Substitutions in a minibinder against a hemerythrin-like protein

The starting design is a 76-residue minibinder that lays two helices against a hemerythrin-like protein from Magnetospirillum sp. SS-4. All structures and outcomes described here are computer predictions, not laboratory measurements.

Target sequence: MRIFWQESMCLGVPALDDDHRRLVVLLDQVCLALQGRNLPGAGRAVEEFIDALGLHFAHEERLIDQFGGDADERHRDGHAETLGLVERLREAIIDAADHALAITLASDLITQWITRLFHHDSDLVRHLKAPSSAGEPATPAAQPAERPMTRPRIS

Starting binder: QGIFVKEESLRAALDFALTIADEFKDDPENRLPIDFVAYNMKMNFGLSDEELEKLKKLNYDELAKKAKEYYEKLQQ

Folding the sequences together gives this model.
């Protein structure tokens, strides 16, 4: 299976949108290398995907902490399950050189990760946009004194 | 060899569409997964832009049925 990013999937949170675009591209590179029976290329692509996935999960966890997500345990459990599946895929490609298992695990990873992306990231965006009675006491001007000065973004 | 790789790719694309449609069928207001699946069906099944636009208007049950129909046509 090939997997393709579509810009209509942007959630409106630049850090997450950039992560998702990169992750879809890297995951497609794994799939393309496996379809070409190029295990060394798939190995390089899956290691890049693991690194990008770790950075993406760190971004999500910072947003959850910053905005007070109620589904913290489910988010962390989902991250652990996805990372476990990715590690099994990496082992199938690099350690076992098992092409048939790698194809199966890549398909499972695509389905599981995309499903979690739509559940967890959609929920996070909904919390960011939802009106909140808990947020109303912060209407006074006292908040500007501790505002973040910059948002570094290196893509 | 190419026939075998094509069959695995088509089956994976079908299974992806069916799984996502089943997962989100009880959240019909969330159209994001429909758009993603419709685009990936276009690219993996070789569909037209006209077919893509029709898919994006479907609900999850209809999308799953279309995925099966396209897969079966490609097996013939």
């Amino acid at each position: 299976m090939r997997i393709f990013w579509q810009e209509s999937m942007c959630l409106g949170v630049p850090a997450l949108d950039d992560d998702h675009r990169r992750l879809v591209v890297l995951l497609d590179q794994v799939c393309l290398a496996l379809q070409g029976r190029n295990l060394p290329g798939a190995g390089r692509a899956v290691e890049e995907f693991i690194d990008a996935l770790g950075l993406h999960f760190a971004h999500e966890e910072r947003l959850i902490d910053q905005f007070g997500g109620d589904a913290d345990e489910r988010h962390r459990d989902g991250h652990a399950e996805t990372l476990g599946l990715v590690e099994r895929l990496r082992e199938a490609i690099i350690d076992a050189a098992d092409h048939a298992l790698a194809i199966t695990l890549a398909s499972d990873l695509i389905t599981q990760w995309i499903t979690r992306l739509f559940h967890h990231d959609s929920d996070l965006v909904r919390h960011l946009k939802a009106p909140s009675s808990a947020g109303e006491p912060a209407t006074p001007a006292a908040q500007p004194a501790e505002r973040p000065m910059t948002r570094p973004r290196i893509s | 060899q190419g026939i075998f790789v094509k069959e695995e790719s088509l089956r994976a694309a079908l299974d992806f569409a069916l799984t996502i449609a089943d997962e989100f069928k009880d959240d019909p207001e969330n159209r994001l997964p429909i758009d993603f699946v419709a685009y990936n069906m276009k690219m993996n099944f070789g569909l037209s832009d006209e077919e893509l636009e029709k898919l994006k208007k479907l609900n999850y049950d209809e999308l799953a049925k279309k995925a099966k129909e396209y897969y079966e046509k490609l097996q013939q």

On the binder's first helix, F16 rests against target M1, I110, T111 and I114, while F24 meets target T115, F118 and H119. The second helix sets F36 among target I3, M9, I114 and F118, and its N40 and N44 hydrogen-bond to the backbone of the target's N-terminal loop. Each candidate is compared with its parent, the best design so far, and its substitutions are carried forward only if it improves on that parent.

The first candidate combines E8A and F36M, and computed binding goes down sharply. In the parent, binder E8 only grazes target I103, whereas F36 occupies a hydrophobic patch. The candidate has no reliable placement, so contacts cannot show which substitution is responsible.

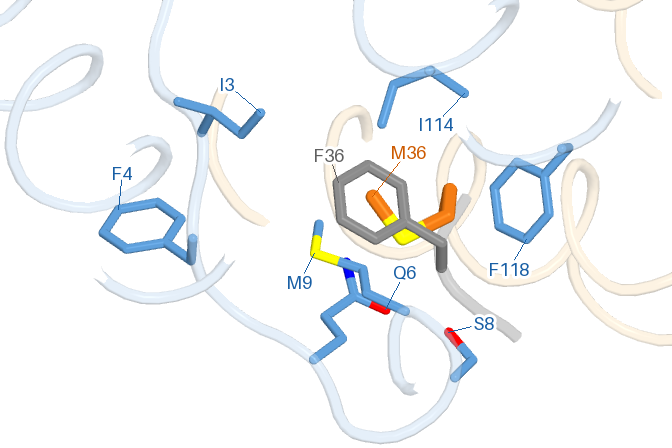
F36M near target I3, M9, I114 and F118, with the old side chain gray, the new one orange and target residues blue. Dashes in these pictures mark polar contacts in a single prediction; the discussion ignores those that don't recur across predictions.

E23Q, N30L and P33V together are predicted to impair binding severely. Beforehand, binder E23 hydrogen-bonds to target H119, and target F118 is met by binder P33 and, lightly, N30. No dependable complex emerges to show what becomes of these contacts.

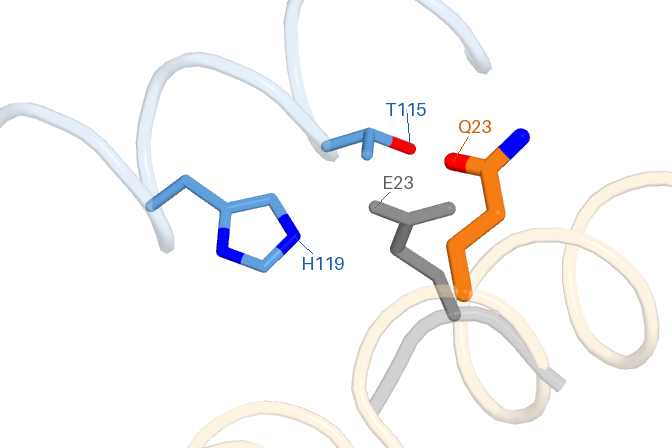
E23Q overlaid on the parent's pose, beside target T115 and H119.

With Q1D, P33V and N40D, the candidate is a poorer predicted binder. Binder D1 reaches target R37 and V33 still meets target F118, but D40 loses the hydrogen bond to the backbone of target F4. Aspartate lacks asparagine's amide donor, which may contribute, although binder Y39 also loses its contact with target F4.

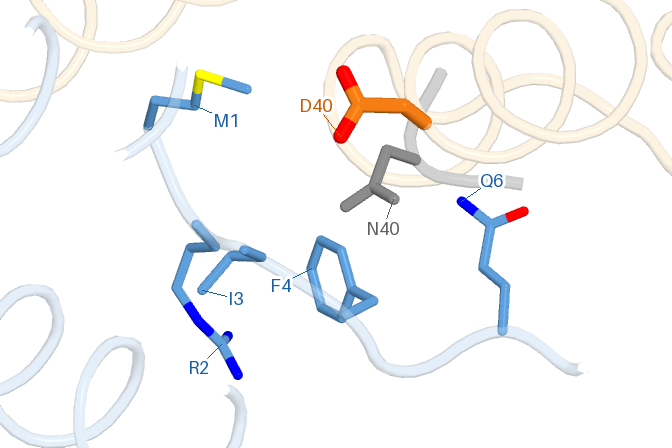
N40D beside target M1, R2, F4 and Q6.

F4S, D15N and L32G are predicted to improve binding, and this candidate becomes the parent. Binder positions 4 and 15 make no lasting contact before or after, while G32 gives up leucine's packing against target M9 and F118. Binder V5 gains target I103, I20 gains target I114, and N30 bonds to the backbone of target F118, as the earlier bonds to the target's N-terminal backbone disappear. Removing the leucine may let the helices settle differently, but its effect is not isolated.

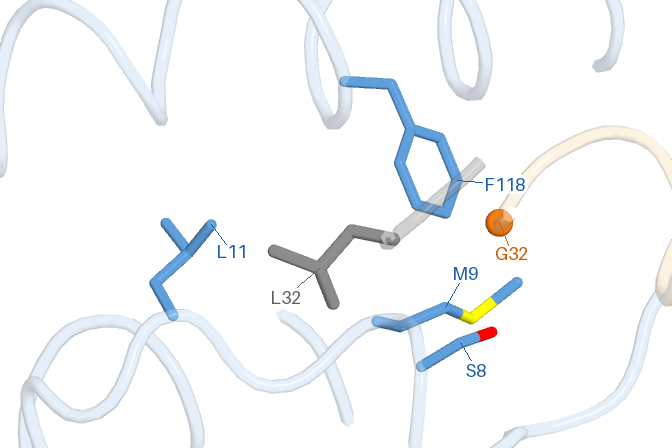
L32G with target S8, M9, L11 and F118.

Computed binding goes down with V5T and F36L. Binder T5 leaves target H99 and I103, lying against target Q35 and R37, and L36 loses target I3, F4 and I110 while gaining target F118. Either loss of hydrophobic packing could account for the decline.

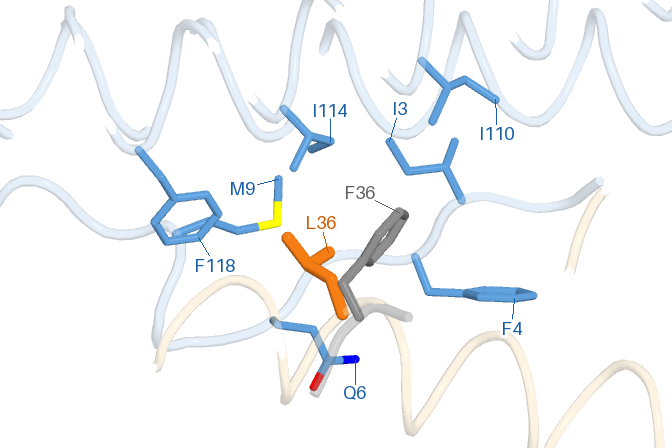
F36L among target I3, F4, M9, I110, I114 and F118.

F36M alone is predicted to be beneficial and is kept. The phenylalanine touches target I3, F4, Q6, M9, I110 and I114, and of these methionine retains I3, F4 and I114. Broader contact is therefore not the explanation, and a flexible chain may simply fit more easily. The same substitution was in the first candidate, so its companion or its background evidently matters.

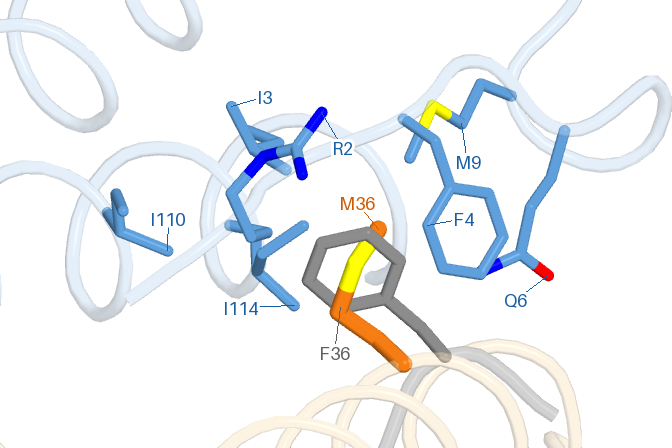
F36M among target I3, F4, Q6, M9 and I114.

N15D, G32L and M36F restore three starting residues and give a much poorer predicted binder. Binder N15, which in this parent touches target R153, loses that contact as aspartate. L32 and F36 both lean on target F118, while binder I20 leaves target I114 and N30 loses its backbone bond. The two bulkier side chains plausibly undo the newer seating.

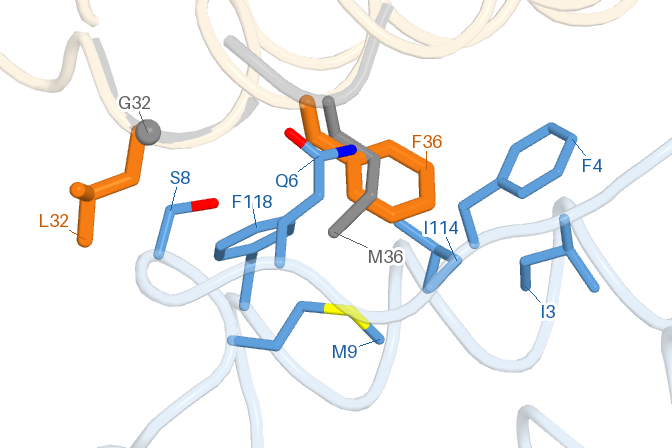
M36F and G32L near target Q6, M9 and F118, with the parent overlaid on the candidate's pose.

The combination of F16Y, F24L and N40K is predicted to be strongly deleterious. It adds a hydroxyl to the ring facing target I110 and I114, shrinks the side chain against target F118, and replaces an amide now bonded to the backbone of target R2 with a positive charge. Any of these could do harm, and the candidate's position is too uncertain to tell them apart.

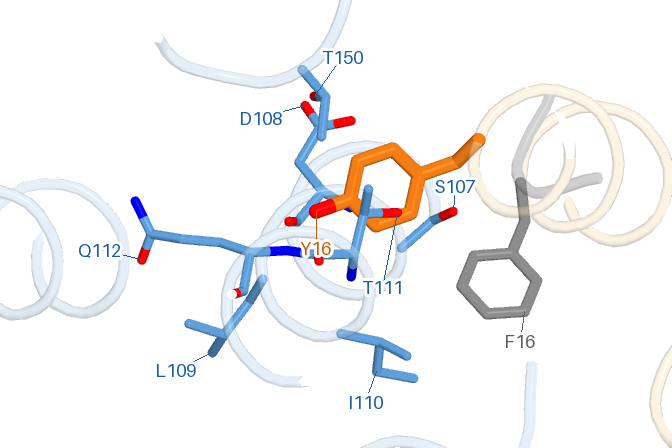
F16Y overlaid on the parent's pose, near target S107, I110 and T111.

N15Y with M36L is predicted to be neutral. Binder Y15 trades target R153 for its neighbors P152 and I154, and L36 keeps methionine's partners while adding target Q6. Leucine thus seems tolerable here, where it holds target I3 and F4, which it failed to do alongside V5T.

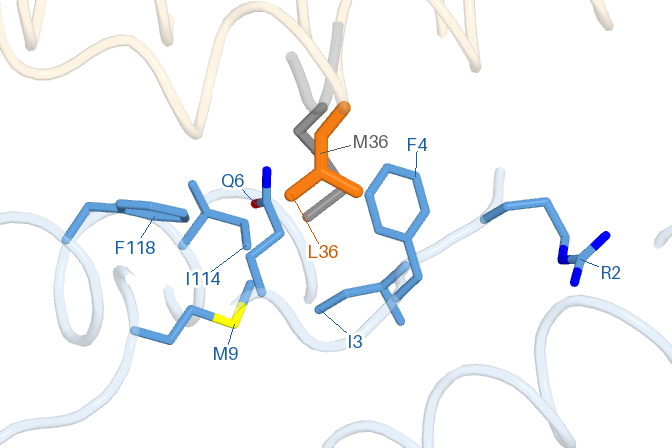
M36L among target I3, F4, Q6 and I114.

When V5S is paired with N15D, computed binding goes down steeply. The parent's V5 nestles against target R37, H99 and I103, and its N15 touches target R153. Serine offers less nonpolar surface than valine, but without a credible pose the cause remains open.

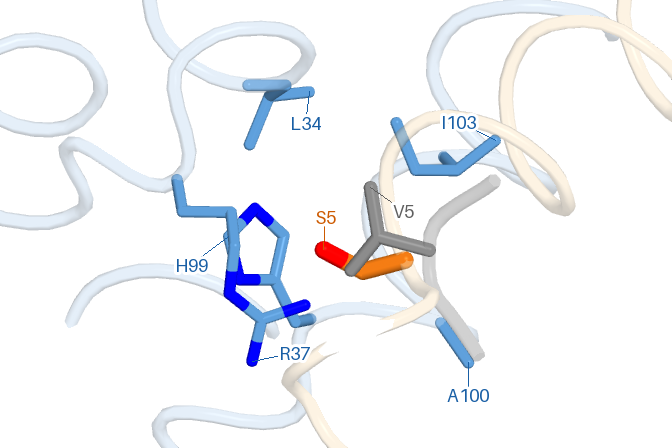
V5S overlaid on the parent's pose, near target R37, H99 and I103.

E23Q by itself leaves computed binding about level. The binder's glutamate lies against target T115 and the glutamine hydrogen-bonds to it, suggesting that a negative charge is dispensable here.

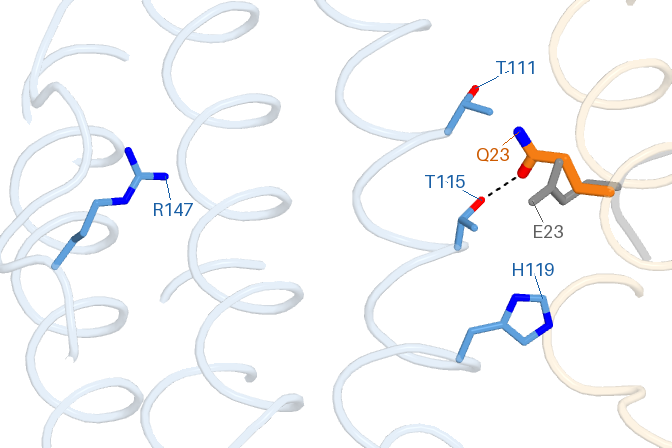
E23Q with target T111, T115, H119 and R147.

A candidate carrying E23N, P33L and N40Q is predicted to bind about as well as the parent. The shorter N23 only brushes target T115 and H119, L33 stays on target F118, and Q40 bonds to the backbone of target F4 instead of R2. New hydrogen bonds to target Q35 and S8 may offset losses that include binder N30's backbone bond.

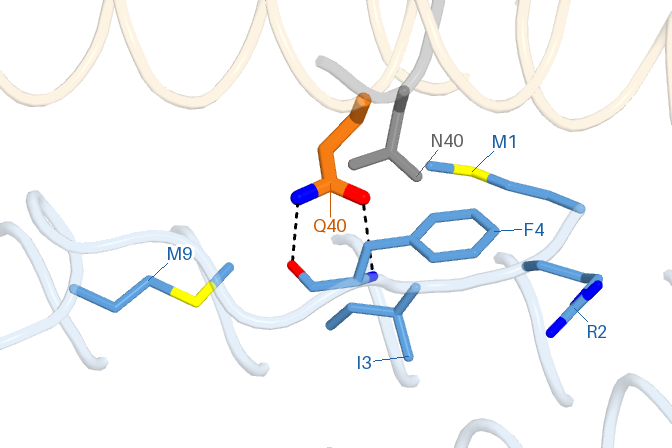
N40Q near target M1, R2 and F4, with the parent overlaid on the candidate's pose.

V5W, S9V and A12K are predicted to impair binding. Binder W5 keeps target H99 and I103 but loses target R37, and V9 lacks serine's glancing contact with target I103. K12 leaves target M1 for target T104 and S107 and forms a salt bridge with target D108. The new ion pair apparently does not repay the cost of larger side chains along this face.

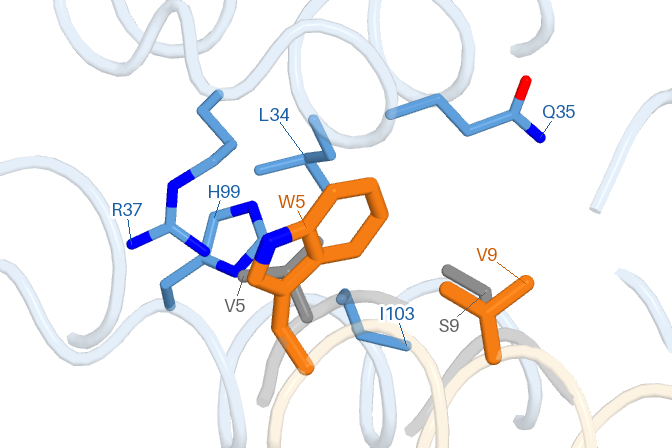
V5W and S9V near target Q35, R37, H99 and I103.

With E8A and Y39F, computed binding goes up greatly, and both pass into the parent. Binder A8 keeps the packing against target A100 and I103 but gives up a hydrogen bond to target T104 and a salt bridge with target R153. F39 lies on target R2 and F4, just as tyrosine did. The contacts do not explain the gain, though there may be less cost in stripping water from polar groups. Neither substitution can be credited alone.

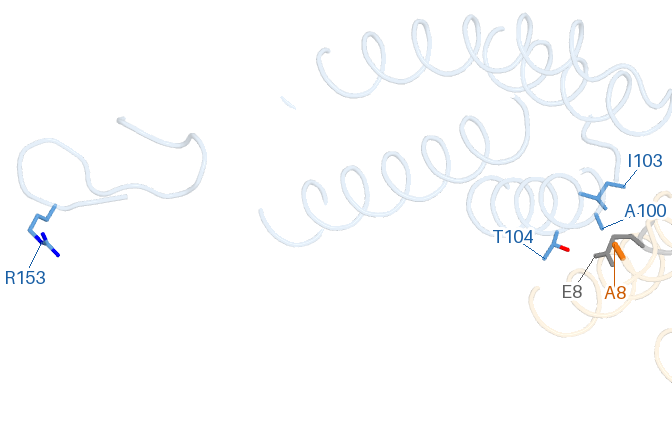
E8A with target A100, I103, T104 and R153.

G32S and N40Y make a far poorer predicted binder. Binder S32 touches target F118 in place of glycine's backbone bond to target Q6. Y40 packs against target I3 and I110 and forfeits the bond to the backbone of target R2. Binder F16 also loses target M1, and N30 its backbone bond, so the added bulk probably shifts the whole interface.

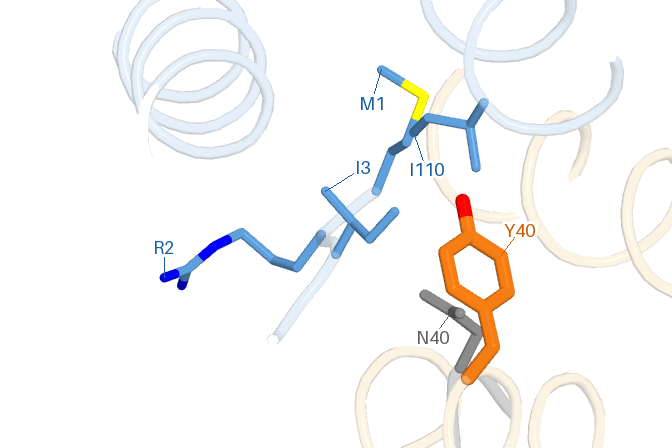
N40Y near target M1, R2, I3 and I110, with the parent overlaid on the candidate's pose.

E23Q, tried in the current parent, is again predicted to be neutral. The side chain stays against target T115 and hydrogen-bonds to it instead of target H119, apparently an even exchange, while binder P33 gains contact with target I114.

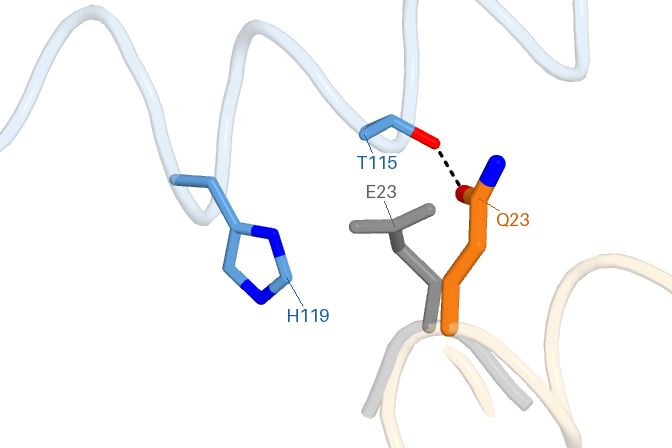
E23Q beside target T115 and H119.

The best design carries F4S, E8A, D15N, L32G, F36M and Y39F. It is a far better predicted binder than the start, with a confidently modelled interface. It includes both substitutions of the first candidate, a reminder that an outcome belongs to a particular background.

Final binder: QGISVKEASLRAALNFALTIADEFKDDPENRGPIDMVAFNMKMNFGLSDEELEKLKKLNYDELAKKAKEYYEKLQQ

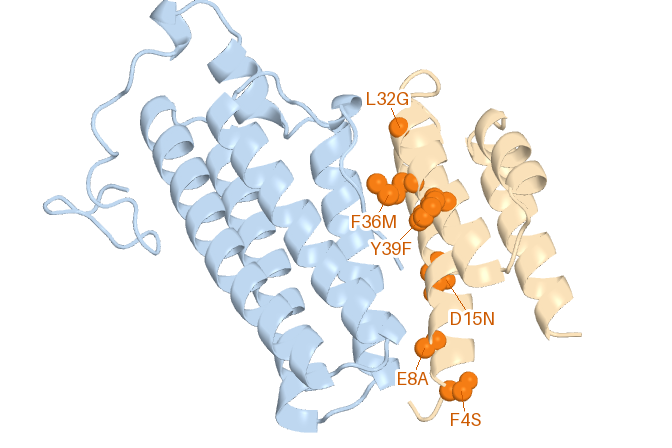
The final complex, with the target pale blue, the binder pale orange and side chains that differ from the start as orange spheres.

Against this target, the predictions favor a largely nonpolar face with compact residues in the right places. On the binder's first helix, that means V5 and A8 against target A100 and I103, a small A12 by target M1, F16 and I20 on target I114, and F24 by target F118. On the second, they favor glycine at 32, a flexible aliphatic chain at 36 for target I3, F4 and I114, and phenylalanine at 39 over target R2 and F4. Amides at binder positions 30 and 40 secure the target's backbone, and position 23 accepts glutamate or glutamine.

The predictions disfavor polar or very large residues at binder position 5, a return to aspartate at 15, added bulk at 32, and charged or aromatic residues at 40. Most of these preferences come from combined substitutions, so they are less certain than the isolated comparisons at positions 23 and 36.